The target is a type II toxin-antitoxin system RelE/ParE family toxin from Bacillota.

Target sequence: MKSKSSKDARIQYNQILFYIDLLAKNGTNLPVNITKHLEEDIWELRPGNNRVFYFYYDESQYVLLHHFRKKSQKTPNREIARAKAERDDYIRQKEAEQ

Starting nanobody, numbered sequentially along the chain: EVQLQASGGGLVQAGGSLRLSCAASGSISSRYIMAWYRQSPGKERELVAKSYGDITDYADSVKGRFTISNDAAKNTVDLQMNSLKPEDTAVYYCNALYIGPRLTVPPNGDVWGQGTQVTVSS

In silico complex, binder last:
């Protein structure tokens, strides 16, 4: 399968940025087709065919973890496990910076 | 704690041009999504243009006529508006959203300037 063109990658990136902007302006009070809770404190943004994992840190900020392109209806457990590891790493780094 | 000051609005005839400028009190880096919004009387505020790094995006109604650009020397984000139409009449607002390392969105990362009026006469 060919790589996506630079125009398609730009469109996907703009969709992700648009949804990040919506999250920043509205918090998690958005329709489920925009954002959805998954497990623990892990959430996903749903820009088009992409999924962006995030969590709300220290009652103060949204931290985006990673994104992937959806290939099936269900979010793979591997991706959720990766997001949890990234959250834990973020928290560890913030505590060490104090 | 970036503060934004929008300027450059005014009255212009249809077909004319204006350049809006959004000055920031702190350094604007590639970590900011910079945007211009507008609000016409009786309508909701709508996105006009946004910029993140070297990526730009525009509302369909302004594509080909408006250009968003950063001026690092002046620490501004500008909106060049060409071929203006009466329907472009609105209050224009600049907005900055800070995206921190690892794509964090902190509190006070979403900042708005005061509006500047653009009026396009036919």
């Amino acid at each position: 399968m060919k790589s996506k063109s630079s125009k398609d990658a730009r469109i996907q990136y703009n969709q992700i940025l648009f949804y990040i902007d919506l999250l920043a302006k509205n918090g998690t009070n958005l329709p489920v087709n925009i954002t959805k809770h998954l497990e623990e404190d892990i959430w996903e943004l749903r820009p088009g065919n992409n999924r962006v994992f995030y969590f709300y840190y220290d009652e103060s900020q949204y931290v985006l973890l990673h994104h992937f392109r959806k290939k099936s209806q269900k979010t793979p457990n591997r991706e959720i496990a990766r997001a949890k590891a990234e959250r834990d790493d973020y928290i560890r780094q913030k505590e060490a910076e104090q | 704690e970036v503060q934004l000051q929008a300027s450059g609005g005014g009255l212009v005839q249809a077909g004319g041009s204006l350049r809006l400028s959004c000055a920031a009190s702190g350094s604007i880096s590639s970590r900011y999504i910079m945007a211009w919004y507008r609000q016409s009387p009786g309508k909701e505020r709508e996105l006009v243009a946004k910029s993140y790094g070297d990526i730009t995006d525009y509302a369909d109604s302004v594509k080909g006529r408006f250009t968003i650009s950063n001026d690092a020397a002046k620490n501004t984000v500008d909106l060049q508006m060409n071929s203006l139409k009466p329907e472009d009449t609105a209050v224009y607002y600049c907005n900055a959203l800070y995206i921190g390392p690892r794509l964090t969105v902190p509190p006070n990362g979403d900042v708005w300037g005061q509006g500047t009026q653009v009026t396009v006469s036919s």

Every structure and binding outcome here comes from computation, with nothing measured experimentally.

Design 1 makes the edits Y52V and L97I. The nanobody's Y52, in CDR2, rests on target Y13 and L17, and its L97, in CDR3, rests on target D21 and A24. Given this pair, the model would expect diminished binding, so the starting sequence remains the parent sequence. No reliable pose emerges. Both new side chains branch close to the backbone and may fit the target helix poorly, but their effects cannot be separated.

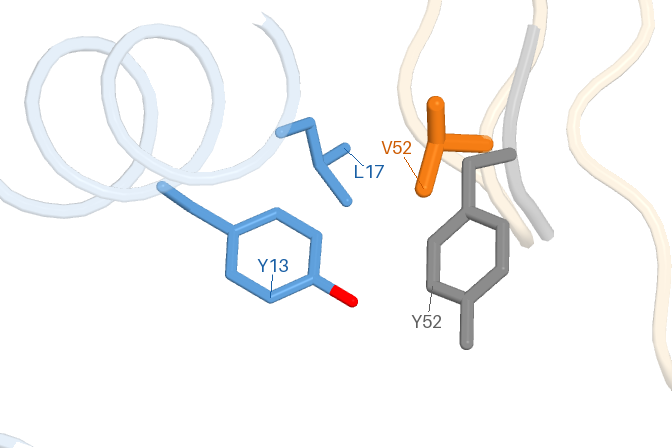
Y52V near target Y13 and L17, with the variant laid onto the earlier pose (old side chain gray, new one orange, target residues blue). In every panel, a dashed line is a polar contact in that particular model; the text follows the consensus of the predictions, so the two can differ.

Design 2 edits CDR3 with L103G and P106Y. L103 lies against target L64, while P106 only grazes target S60 and Q61. For these edits, predicted binding is much higher, and both enter the parent sequence. G103 forms a backbone hydrogen bond with target L64, and Y106 lies against target Q61. Nearby, binder T104 gains target Q61, V105 gains L64 and P107 gains Y56, although binder Y52, N95 and L97 lose contact with target Y13, K25 and D21, respectively. Since V105 already pairs its backbone with target Y62, the edits probably help CDR3 settle along that strand.

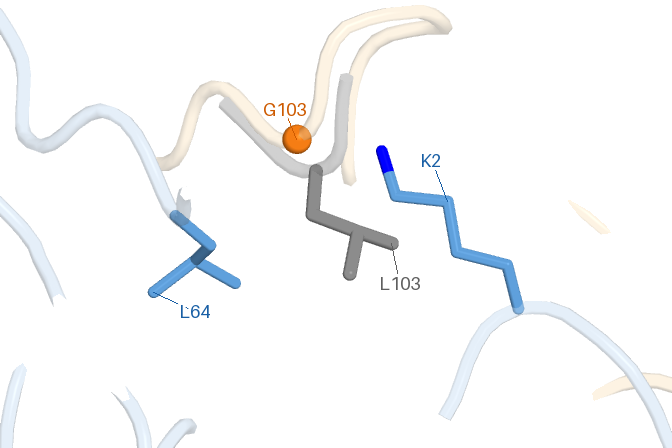
L103G, shown with target K2 and L64.

Design 3 edits CDR2 with Y52M and T56R. Y52 now sits on target L17, and T56 just brushes target N14. In simulations of the complex, the variant is predicted to bind about as favorably as the parent sequence, which is kept. M52 still covers L17, and R56 hardly reaches N14. Methionine seems able to supply the nonpolar contact of tyrosine here, while the arginine finds no partner.

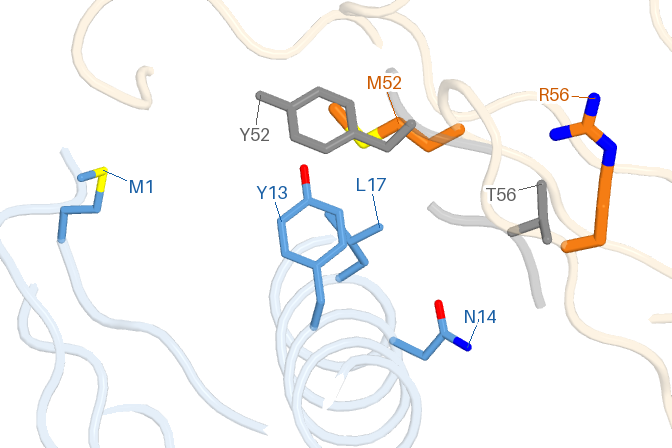
Y52M and T56R, shown with target M1, Y13, N14 and L17.

Design 4 carries I33M, at a CDR1 residue that leans on target L17. Given I33M, the model would expect essentially unaltered binding, and the edit is not adopted. M33 touches target D21 instead, while binder T104 loses target Y90 and binder V105 loses target L64. The flexible side chain appears to be accommodated without offering any net benefit.

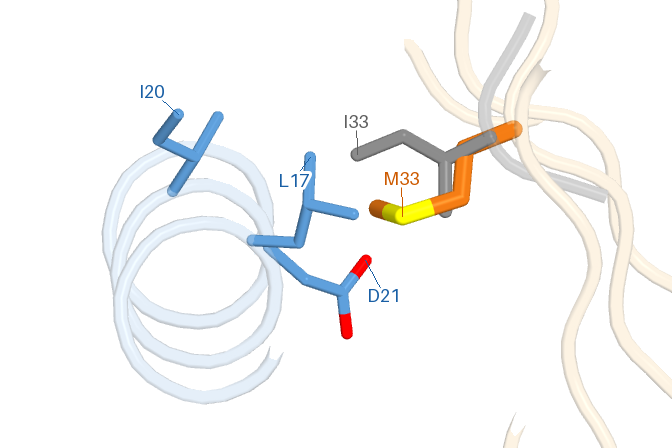
I33M, shown with target L17, I20 and D21.

Design 5 combines I33F and Y52R, replacing nanobody residues that both touch target L17. For this combination, predicted binding is much lower, and the parent sequence stands. The complex cannot be placed with confidence. A rigid ring at 33 might crowd the helix, or a charge at 52 might sit badly against leucine.

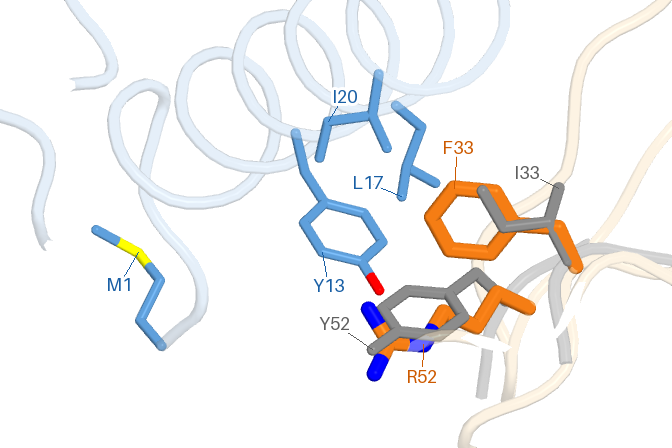
I33F and Y52R, shown with target M1, Y13, L17 and I20.

Design 6 pairs D57E in CDR2 with L97G in CDR3. D57 contacts target N14, and L97 contacts target A24. In simulations, the variant is expected to bind far less favorably than the parent sequence, and it is dropped. It has no dependable pose. Glycine removes the side chain covering A24 and may loosen the base of the loop, a plausible cause, though the longer acid at 57 may also contribute.

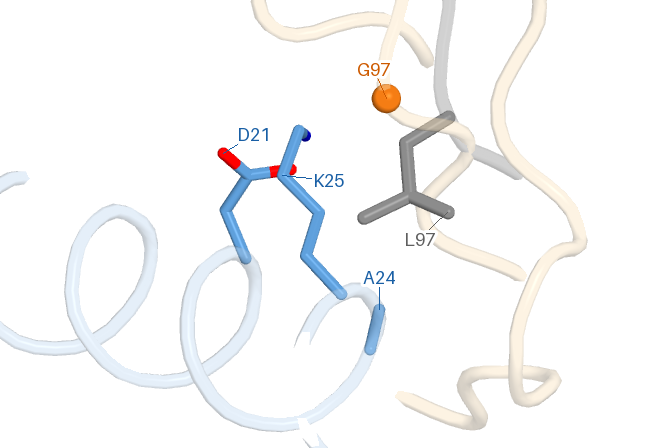
L97G, shown with target D21, A24 and K25.

Design 7 introduces R102G and Y106P in CDR3. R102 lies along target Y90 and hydrogen bonds to target Q93, while Y106 rests on target Q61. Given these edits, the model would expect weaker binding, so neither is kept. The nanobody takes a different pose, with G102 making a backbone hydrogen bond to target G48 and P106 holding no lasting contact. The original side chains probably help fix the loop in place.

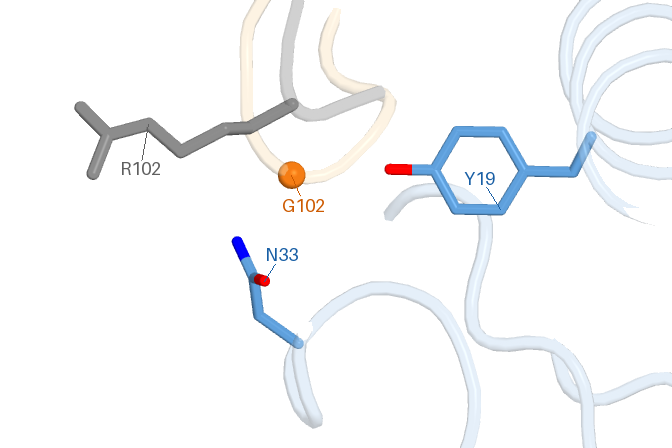
R102G with target Y19 and N33, the old binder being laid onto the new pose.

Design 8 makes the single edit K50H in CDR2. K50 only skims target N14, L17 and F18. For K50H, predicted binding is higher, and the edit joins the parent sequence. H50 hydrogen bonds to target N14, framework L47 comes to rest on target F18, and binder Y52 regains target Y13. A compact, mostly neutral ring likely suits this partly nonpolar patch better than a long, charged lysine.

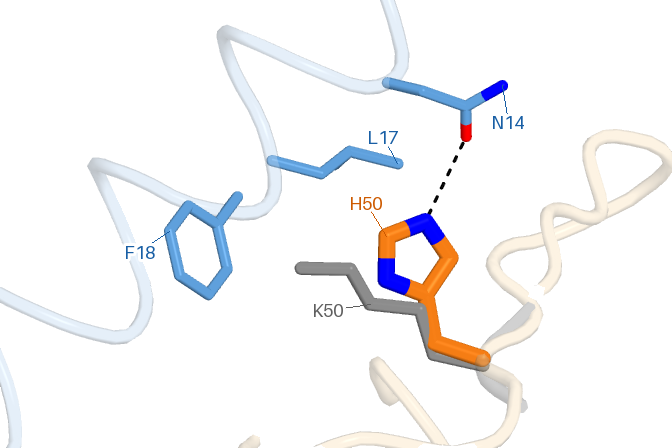
K50H, shown with target N14, L17 and F18.

Design 9 has Y52H and Y106W. Y52 covers target Y13 and L17, and Y106 lies on target Q61. In simulations, this variant is predicted to bind less favorably than the parent sequence, which is retained. H52 keeps the same neighbors and adds a hydrogen bond to Y13, while W106 still lies on Q61. The contacts do not explain the decline.

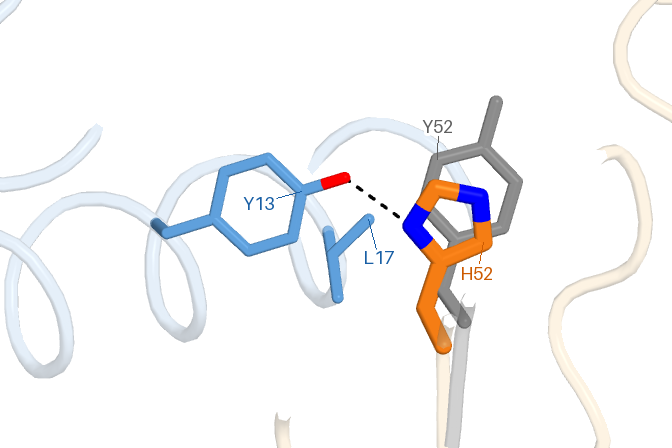
Y52H, shown with target Y13 and L17.

Design 10 combines R102L with Y106P. In the current parent sequence, R102 forms a salt bridge with target D89 as well as contacting Y90 and Q93, and Y106 meets target Q61. Given the two edits, the model would expect greatly diminished binding, and both are discarded. No trustworthy pose is found. Leucine cannot replace arginine's polar bonds, but this design, like design 7, also contains Y106P, so the cost of losing arginine is not isolated.

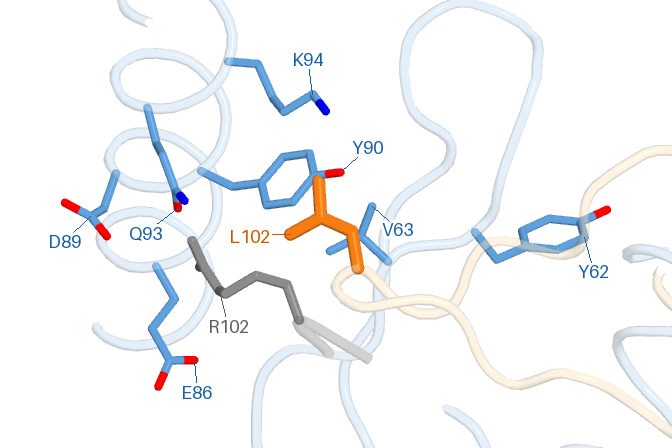
R102L with target residues including D89, Y90 and Q93, the variant being laid onto the earlier pose.

Design 11 carries D57Y alone, at the CDR2 residue touching target N14. For D57Y, computed binding is higher, and the edit is carried forward. Y57 contacts the same asparagine and gains no new partner, so the reason is uncertain. A broad, neutral ring may cover the helix better than a carboxylate, which is costly to shield from water.

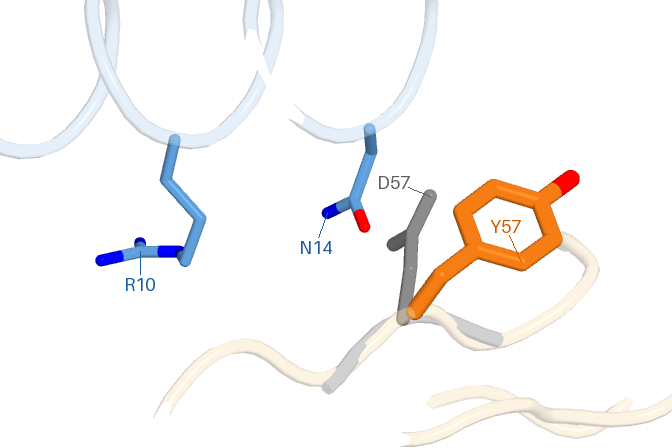
D57Y, shown with target R10 and N14.

Design 12 edits CDR3 with I99T and D110S. I99 sits against target I20, and D110 lies against target K25 and forms a salt bridge with it. In simulations, the variant is expected to bind much less favorably than the parent sequence, and it is set aside. Its pose is unresolved. One edit reduces nonpolar surface and the other removes a complementary charge, and either could account for the loss.

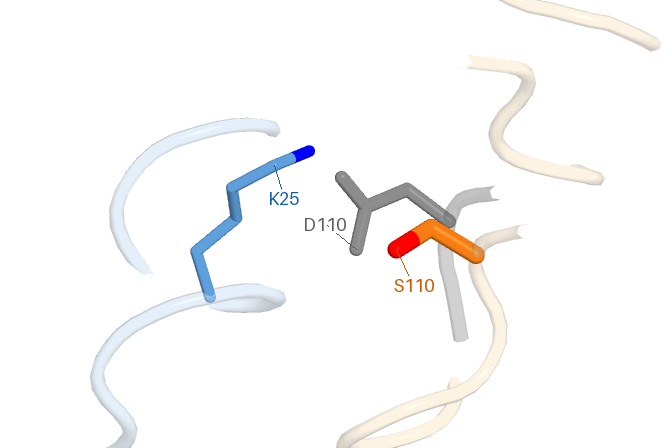
D110S, shown with target K25.

Design 13 makes N95S and P107V, also in CDR3. N95 again hydrogen bonds to target K25 in the parent sequence, and P107 nestles against target Y56 and Y62. Given this pair, the model would expect far weaker binding, so the parent sequence is unchanged. S95 has no stable contact, whereas V107 keeps proline's neighbors and adds packing and a backbone hydrogen bond with target S60. Serine may be too short to reach the helix, or the loop may need proline's rigidity.

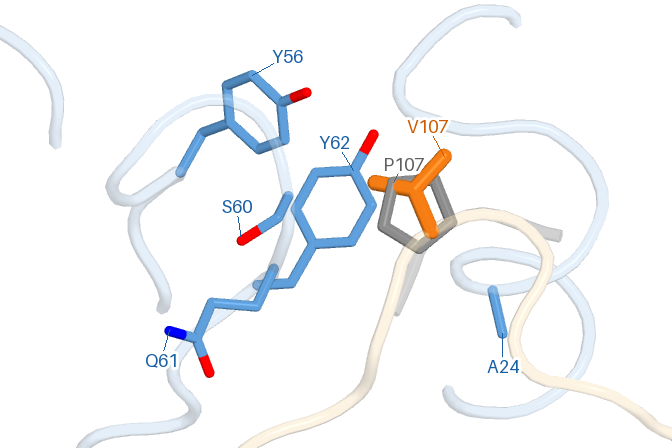
P107V, shown with target A24, Y56, S60, Q61 and Y62.

Design 14 introduces N95K and T104V in CDR3. N95 bonds to target K25, and T104 touches target Q61 and Y90. For these edits, predicted binding is higher, and both pass into the parent sequence. K95 forms a salt bridge with target D21, and V104 keeps threonine's contacts. Binder H50 now packs against target L17 and F18, and binder Y57 reaches F18. Framework Y37 loses its hydrogen bond to D21, and binder D110 no longer packs against K25. The charge pair is an attractive explanation, but the more nonpolar valine could share the credit.

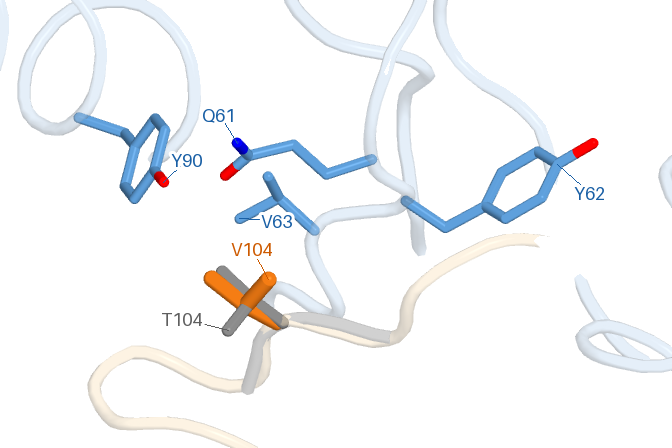
T104V, shown with target Q61, Y62, V63 and Y90.

Design 15 applies H50K, restoring the starting residue. H50 hydrogen bonds to target N14 and lies on target L17 and F18. In simulations, the H50K variant is predicted to bind far less favorably than the parent sequence, so histidine stays. K50 forms a salt bridge with target D21, while binder L47 and Y57 both lose target F18. D21 already has K95 as a partner in the parent sequence, so another lysine probably adds too little to offset the disrupted cluster around F18.

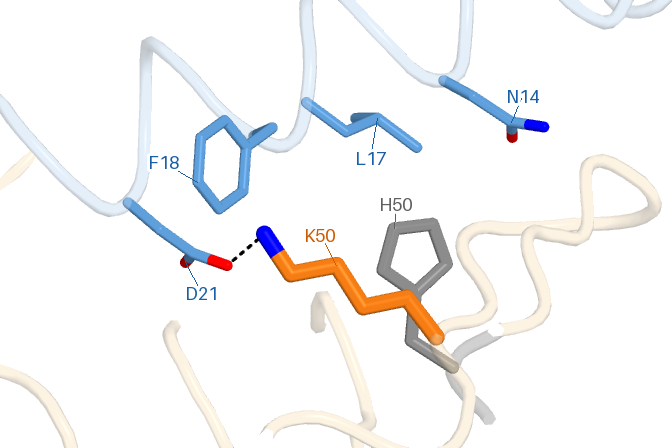
H50K, shown with target N14, L17, F18 and D21.

Design 16 pairs Y57L with Y106N. Y57 spans target N14 and F18, and Y106 rests on target Q61. Given these edits, the model would expect sharply diminished binding, and neither is adopted. L57 keeps only N14, and N106 hydrogen bonds to Q61. Binder Y37 and T56 gain hydrogen bonds to target D21 and R10, respectively, but binder H50 loses N14 and L17, and binder L97 loses D21. The new polar bonds apparently do not make up for the lost packing.

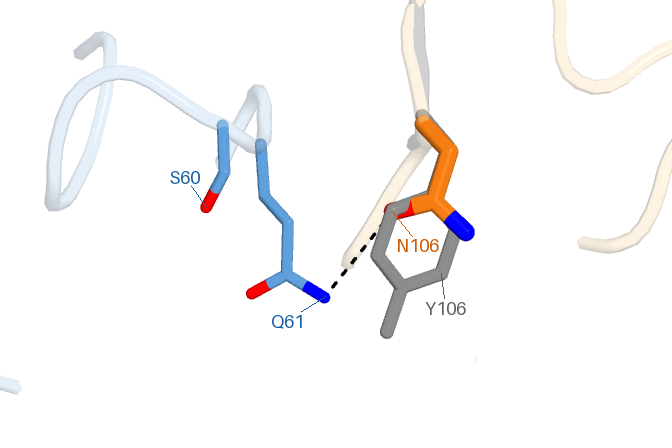
Y106N, shown with target S60 and Q61.

The best design overall is design 14, which carries K50H, D57Y, N95K, L103G, T104V and P106Y. It has a confidently modelled interface and is predicted to bind far better than the starting nanobody.

Final sequence: EVQLQASGGGLVQAGGSLRLSCAASGSISSRYIMAWYRQSPGKERELVAHSYGDITYYADSVKGRFTISNDAAKNTVDLQMNSLKPEDTAVYYCKALYIGPRGVVYPNGDVWGQGTQVTVSS

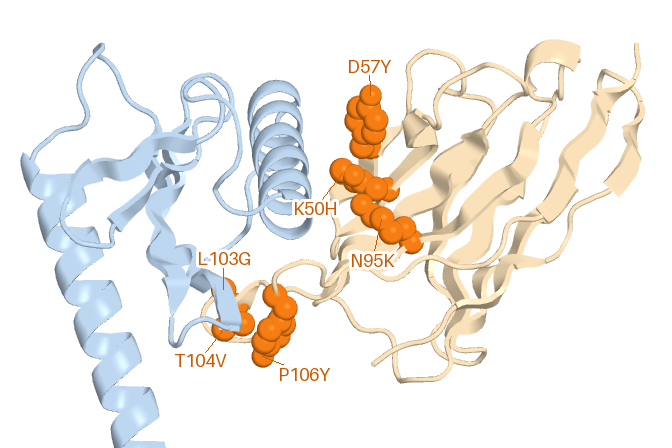
The whole final complex, with the target pale blue, the binder pale orange and the side chains that differ from the start as orange spheres.

The predictions favor a binder that covers the target helix running through Y13 to A24 with rings and nonpolar side chains. The clearest preferences, each isolated by a single edit, are histidine over lysine at binder position 50, by target N14, L17 and F18, and tyrosine over aspartate at 57, by N14 and F18. Binder L47, I33, Y52, L97 and I99 complete this surface, and methionine appears tolerated at 33 and 52.

They also favor a CDR3 that pairs its backbone with the target strand at Y62 and L64. The preferred loop has glycine at 103, valines at 104 and 105, tyrosine at 106 against target Q61, and proline at 107 against target Y56 and Y62. Binder K95 and R102 supply positive charges opposite target D21 and D89. Support for these choices comes from paired edits or modelled contacts, so their individual worth is less certain.

The main thing to avoid is lysine at 50. Designs that shrink binder residues 97, 99, 102 or 110, or replace Y106, also fare worse in the predictions, although always alongside another edit. An added hydrogen bond or salt bridge does not by itself signal better predicted binding, especially when packing around target L17 and F18 is lost.